User: How does this starting minibinder sit on its target, a DUF1292 domain-containing protein from Bacillota?

Target: MTERITLLDEMGNKVEFQVLATFGLDDSEYAALLPVNDLKSSTYLLRIEYDDDGGIILVGIDNDEELKDVIEAYEEIQKERLQ

Starting design: HPPPKGKTLKFEDLSPRQQRRIEATVRRVKARLNREAAAGEVEKEYYTVLAPLPDDKGSGRVVYPAVIEFRLTKSGKFEPRVVIQQPYDPDLNQ

The two are predicted to dock like this:
């Protein structure tokens, strides 16, 4: 996905993020996001969920093992892109 | 040594300053979204806030993002859920 997605900042204002990658792991989907206005920012890894109408929801990963697996999957994607 | 991969934190384990920053963000955004919902101006039933938490100690430690999820409930009001996770940073995930 080469798209942008809109989240909110701490004031509730809309902020755009570049979607660097989307990927599946087990039965879940994840997105790697980078703020469009801060290239030095960390990359945010969030889980993709869907609402009842099929709209995309981005949620935090609150399980240590899940987050570790997601980070490792994203690192593998980055290694493939560099080759 | 960088922190272990996949570290999450609970709200209760944050410093008081970090807790107050999250609470202020939650109050501010919740009030805004609920006002918009009452006015019929809300476009989505879910919003995600990314609110980075600075390190209180100034030690050069990793800044944890707070992911604050607001979901519209049957009462017509948004309710928050807070997740704190280590961000992906190539310099820190080695």

Advisor: The structures and binding effects here are all computed, reflecting a model's judgement of the interface rather than measurements. The binder's first strand pairs with the target's backbone at L8, its first helix lies over the target's E10–G12 loop, and its other strands cover target V59–D62. Binder Y88 reaches a target helix around I71 and Y74.

User: The first round swaps S59T, at a loop position with no lasting target contact. Is the predicted effect on affinity positive, negative or null?

Advisor: Null. Threonine finds no partner either, so the start remains the working design.

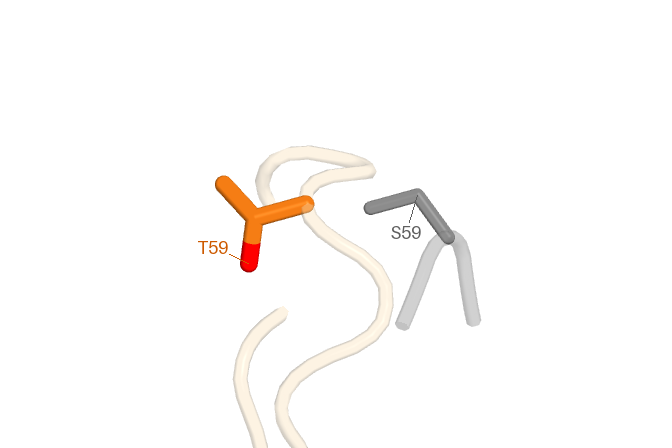
S59T, with the old binder overlaid on the new pose, shows the old side chain in gray and the new in orange, with no target residue (blue in close-ups) near enough to draw. Throughout, dashed lines are the polar contacts of just the one model drawn; the description keeps to bonds found in a majority of the models.

User: Next come R17E, R32M and V62P. Only helix residue R32 touches the target, hydrogen-bonding to N13 and the M11 and G12 backbone. Summarise the predicted consequence.

Advisor: Unaltered binding, so the swaps are dropped. M32 rests against target G12 without those hydrogen bonds, which seem dispensable.

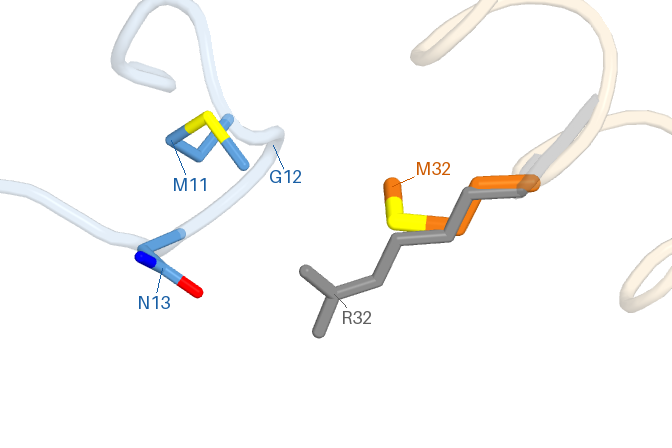
R32M is shown with target M11, G12 and N13.

User: True or false: R17E alone, at a helix position clear of the target, strengthens predicted binding.

Advisor: False; it is essentially unchanged. Glutamate makes no contact either, and R17 stays.

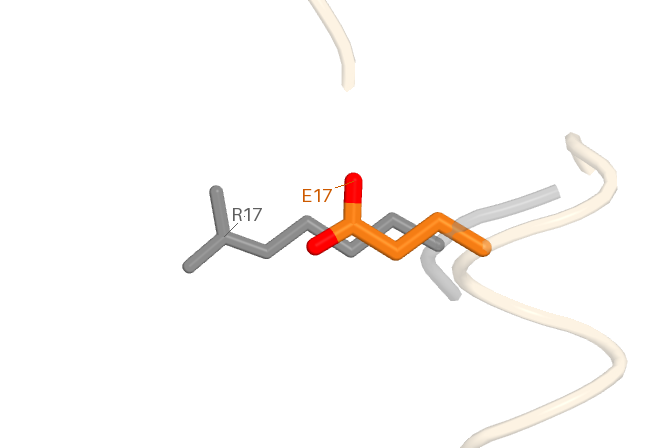
R17E has no target residue close enough to draw.

User: Binder K5 touches target I71 and pairs with E75, Y47 touches target L8, and Q85 hydrogen-bonds to the target's L45 and I61 backbone. With K5Q, Y47L and Q85Y, is modelled binding tightened or loosened?

Advisor: Seemingly neither, and none is kept. Q5 loses the salt bridge, L47 still meets L8, and Y85 trades the I61 bond for contact with target L67. Gains and losses may cancel.

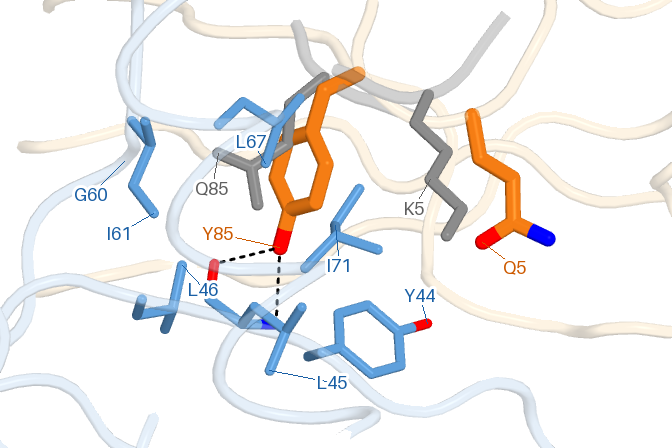
Q85Y and K5Q are shown with target residues including L45, I61, L67 and I71.

User: Now R28Y, L33K and Y47V. Binder R28 bonds to the target's E10 backbone and touches M11; L33 grazes target L8, and Y47 leans on it. What effect is predicted?

Advisor: Negative, so they are discarded. Y28 keeps M11 but loses the hydrogen bond, while K33 and V47 contact L8 much as before. A charge and a smaller side chain may suit that leucine poorly, but no swap is isolated.

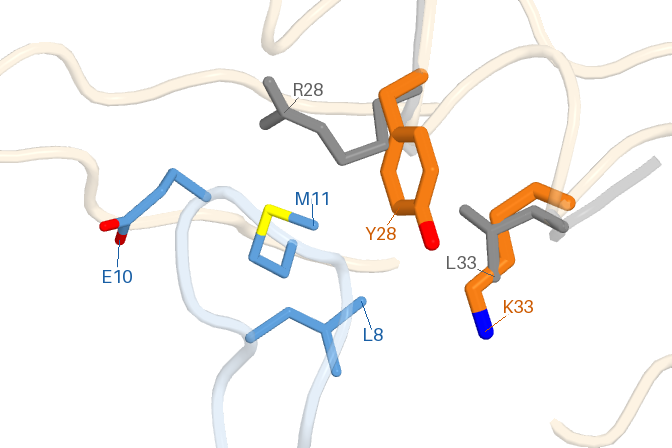
R28Y and L33K are shown with target L8, E10 and M11.

User: Binder V67 covers target L46 and G60, and P87 touches target S42. Y88 contacts target T43, L45, I71, Y74, E75 and Q78. Summarise the prediction for V67I, P87A and Y88R.

Advisor: Unaltered binding; the working design stands. I67 keeps its partners, A87 loses contact, and R88 has only a salt bridge to E75. That bridge and new contacts from binder Y46 and Q85 may offset the lost ring.

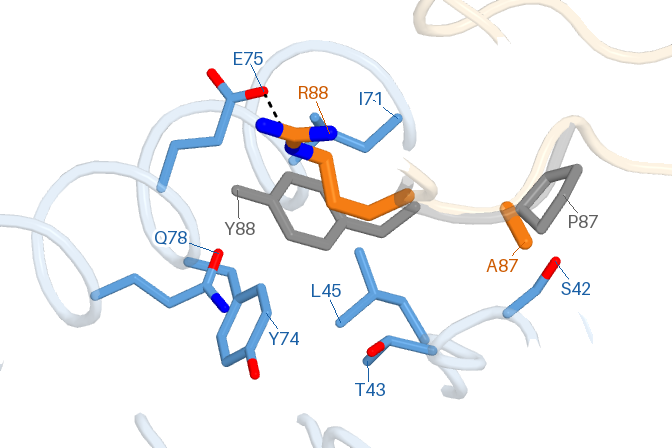
Y88R and P87A are shown with target residues including S42, T43, Y74 and E75.

User: Strand residue A51 just brushes target E10. True or false: A51V improves predicted binding.

Advisor: False; it holds level, and A51 stays. Valine meets E10 more fully, but binder T8 and V29 lose some contact, perhaps cancelling the gain.

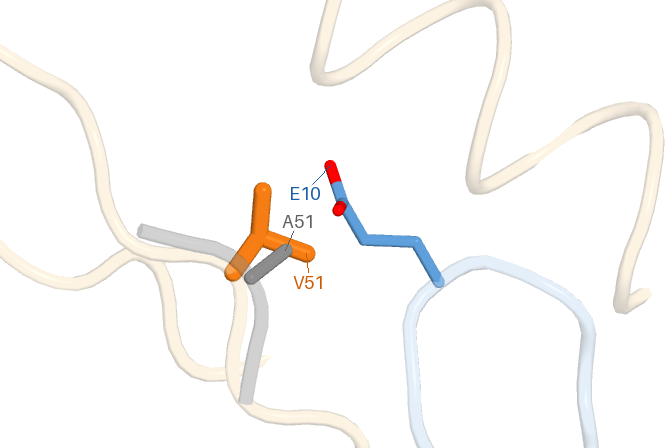
A51V is shown with target E10.

User: Loop residue D91 has no steady partner. Does D91E tighten or loosen modelled binding?

Advisor: Apparently neither, so it is dropped. E91 stays unengaged, and losing the salt bridge from binder E43 to target K14 has no evident cost.

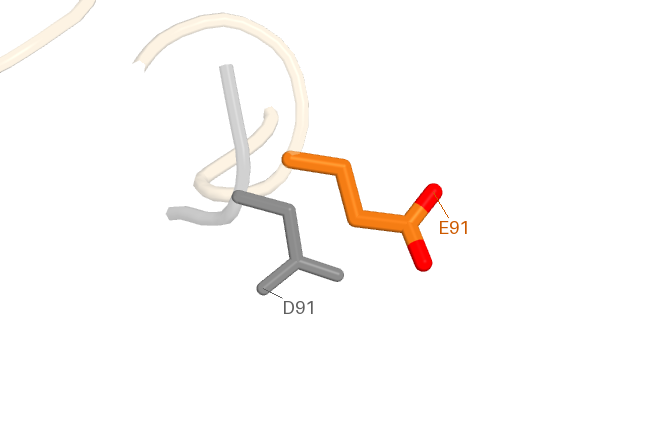
D91E has no target residue close enough to draw.

User: Next are T8E, R28A and K44L. Binder T8 touches target D62 and hydrogen-bonds to D64, R28 holds target E10 and M11, and K44 skims target T6. Is the prediction positive, negative or null?

Advisor: Null, and none is kept. E8 puts like charge beside D62, A28 only grazes E10, and L44 loses contact. The binder shifts, forming backbone hydrogen bonds to target N63 and D64 that may compensate. Losing R28's hydrogen bond is thus not always costly.

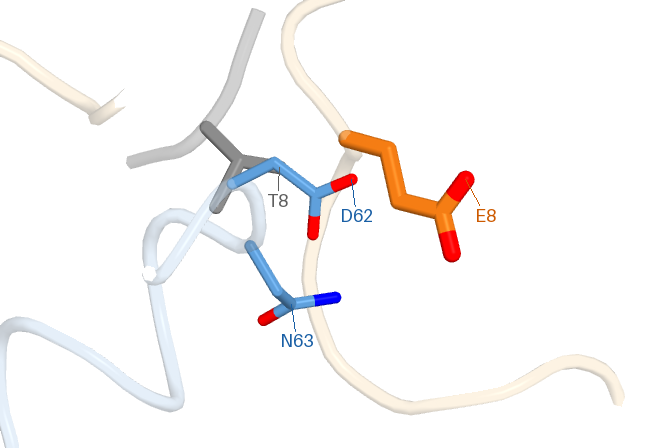
T8E is shown with target D62 and N63, the old binder overlaid on the new pose.

User: T8H replaces that same threonine beside target D62 and D64. Summarise the expected consequence.

Advisor: Unaltered binding, so T8 stays. Histidine keeps the D62 contact and backbone bond to D64, suggesting threonine's additional hydrogen bond is optional.

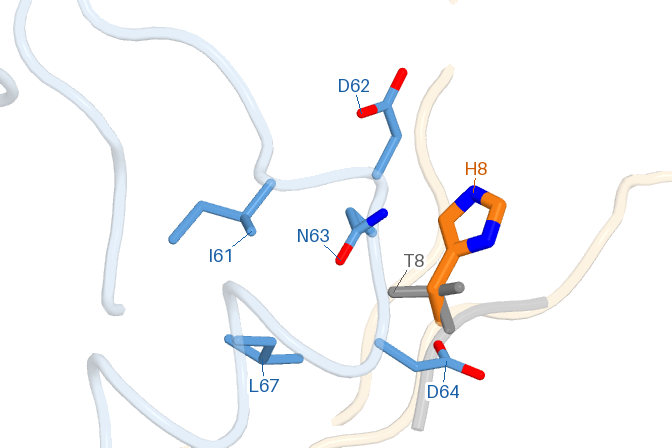
T8H is shown with target I61 through D64 and L67.

User: Helix residue L33 hardly reaches target L8. True or false: L33Y strengthens predicted binding.

Advisor: False; it is about the same, and L33 stays. Tyrosine lies against target L8 and G12 and bonds to the G12 backbone, but binder R32 loses its packing there, a possible trade.

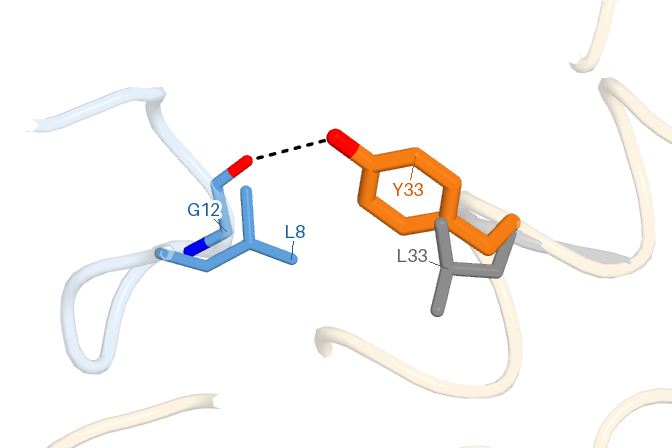
L33Y is shown with target L8 and G12.

User: K5E reverses the charge that pairs with target E75, beside I71. Is modelled binding tightened or loosened?

Advisor: Neither, by the look of it, and K5 stays. The salt bridge goes, while binder Y88 gains a hydrogen bond to E75. That bridge appears expendable.

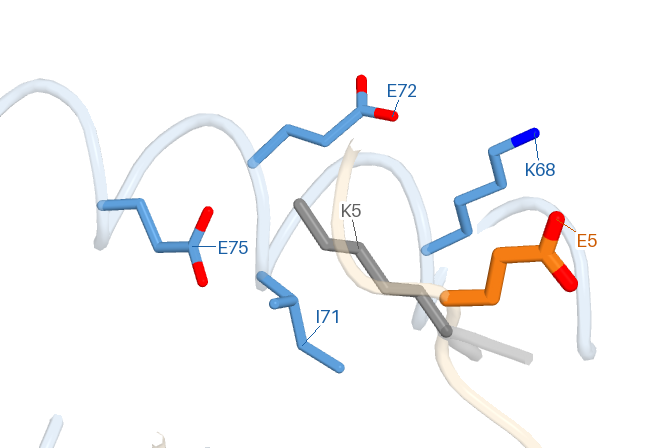
K5E is shown with target K68, I71, E72 and E75.

User: Now R32M, N34D and V62P. R32 hydrogen-bonds along target M11–N13; helix residue N34 and loop residue V62 have no steady partners. What effect on affinity is predicted?

Advisor: Positive, and all three enter the working design. M32 rests on target G12, D34 and P62 make no contact, and binder Y46 gains target I56. R32M and V62P were neutral alongside R17E, which hints at N34D, but it is never tried alone and its contacts explain nothing.

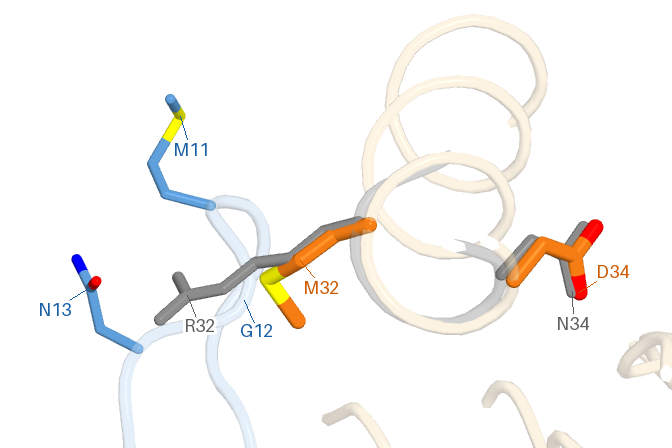
R32M and N34D are shown with target M11, G12 and N13.

User: Helix residue I22 makes no lasting target contact. Summarise the prediction for I22V.

Advisor: Unaltered binding. The smaller valine is equally uninvolved, and I22 stays.

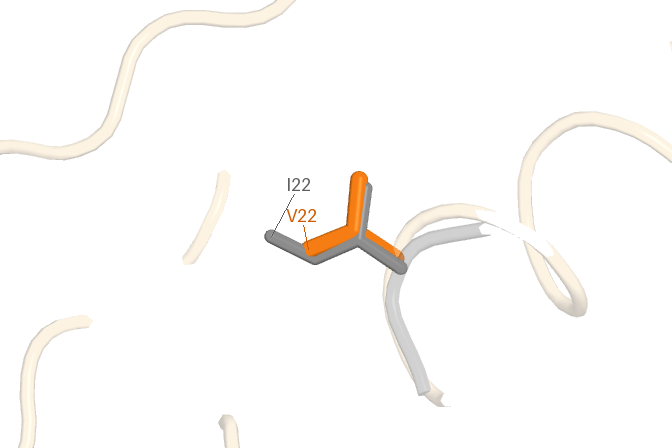
I22V has no target residue close enough to draw.

User: Binder K7 grazes target D64 and L67. L50 pairs with the target's L8 backbone and nestles among L7, F17 and Y44, while Y88 spans target T43, L45 and the helix. True or false: K7G, L50F and Y88W together improve predicted binding.

Advisor: False; it weakens, so they are discarded. G7 still grazes its neighbours, F50 loses target L7, and W88 loses its T43 packing and Q78 bond while bonding to E75. The larger rings may fit poorly, or glycine may loosen the loop; the causes cannot be separated.

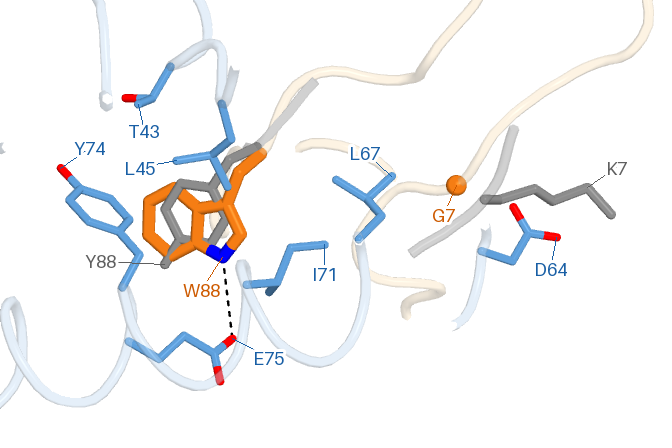
Y88W and K7G are shown with target residues including T43, L45, D64, L67 and E75.

User: P65, in the binder's second strand, sits against target Y44. Does P65V tighten or loosen modelled binding?

Advisor: It tightens, by the look of it, and V65 joins the working design. Valine keeps Y44, while binder V49 gains target D9 and L50 gains target L46, though the I56 contacts go. Valine suits strands and restores the backbone NH that proline lacks, which probably helps the sheet settle.

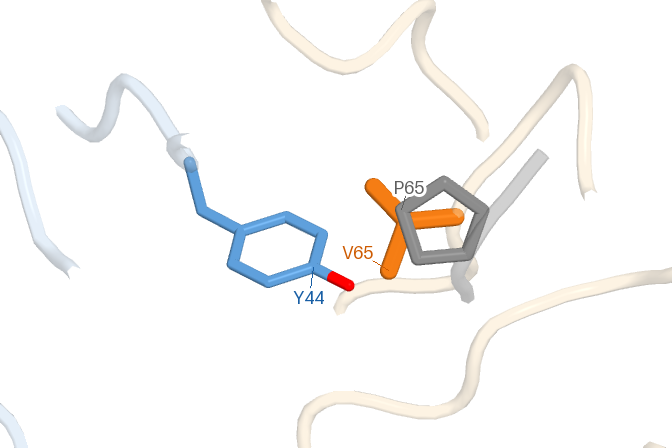
P65V is shown with target Y44.

User: Helix residue T25 touches target E10. Is T25R's predicted effect positive, negative or null?

Advisor: Negative, so T25 stays. Arginine forms a salt bridge with E10, but binder R28 and A51 lose contacts there, and V49 loses target D9. The long side chain probably crowds a loop already flanked by binder R21 and R28.

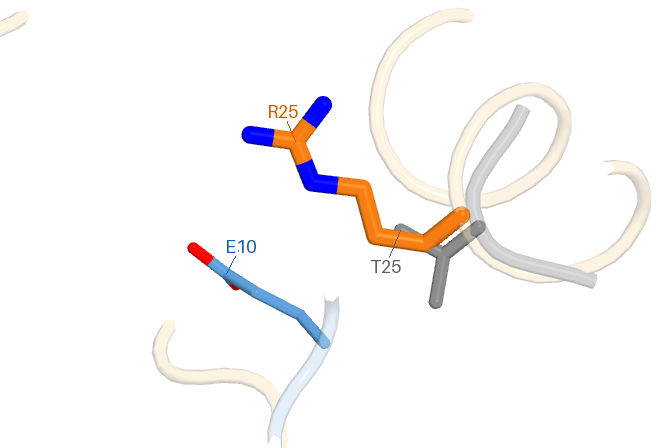
T25R is shown with target E10.

User: P62V restores the original valine at a loop position without target contact. Summarise the expected consequence.

Advisor: Unaltered binding. Valine touches nothing either, so proline seems unnecessary for the earlier gain, though it stays.

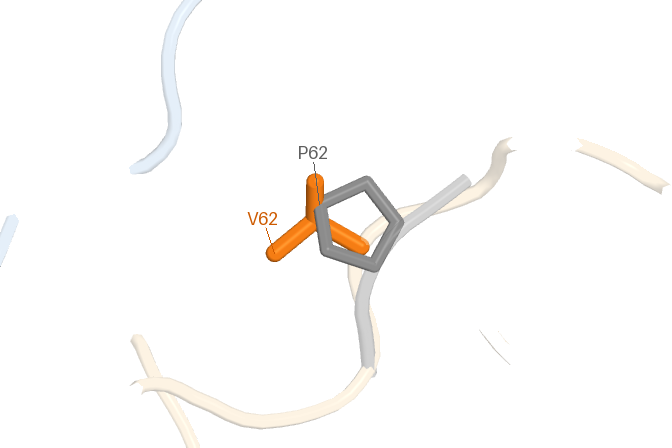
P62V has no target residue close enough to draw.

User: Which design comes out best, and what does this target want?

Advisor: The one carrying R32M, N34D, V62P and P65V, which has a confidently modelled interface and is predicted to bind far better than the start.

Final design: HPPPKGKTLKFEDLSPRQQRRIEATVRRVKAMLDREAAAGEVEKEYYTVLAPLPDDKGSGRPVYVAVIEFRLTKSGKFEPRVVIQQPYDPDLNQ

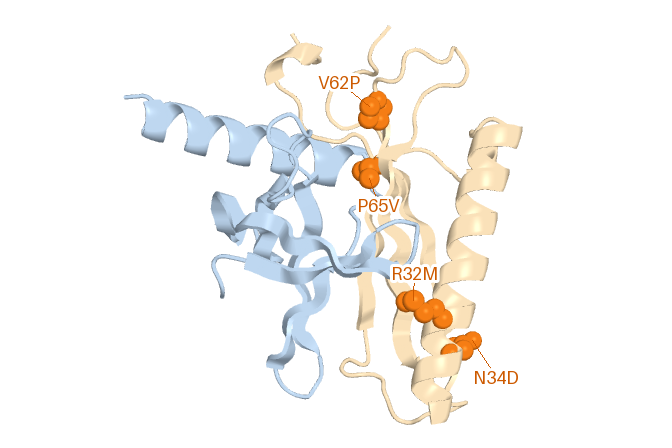
The final complex shows the target in pale blue, the binder in pale orange and the changed side chains as orange spheres.

The predictions favor a well-seated sheet. Binder T48 and L50 pair with the target's L8 backbone, while leucine at 50 and valines at 65 and 67 cover the hydrophobic patch of target L7, F17, Y44 and L46. Binder E69 and Q85 supply hydrogen bonds to the target's backbone, R71 and R81 meet target E49 and D62, and Y88 bridges to the target helix, though that ring is not indispensable.

Over the target's E10–G12 loop, the predictions favor compact threonine at binder position 25 and accept methionine at 32, with aspartate at 34 a possible indirect help. They argue against proline at 65 and against forcing another arginine onto E10. They also disfavor R28Y with L33K and Y47V, and K7G with L50F and Y88W, though only as groups.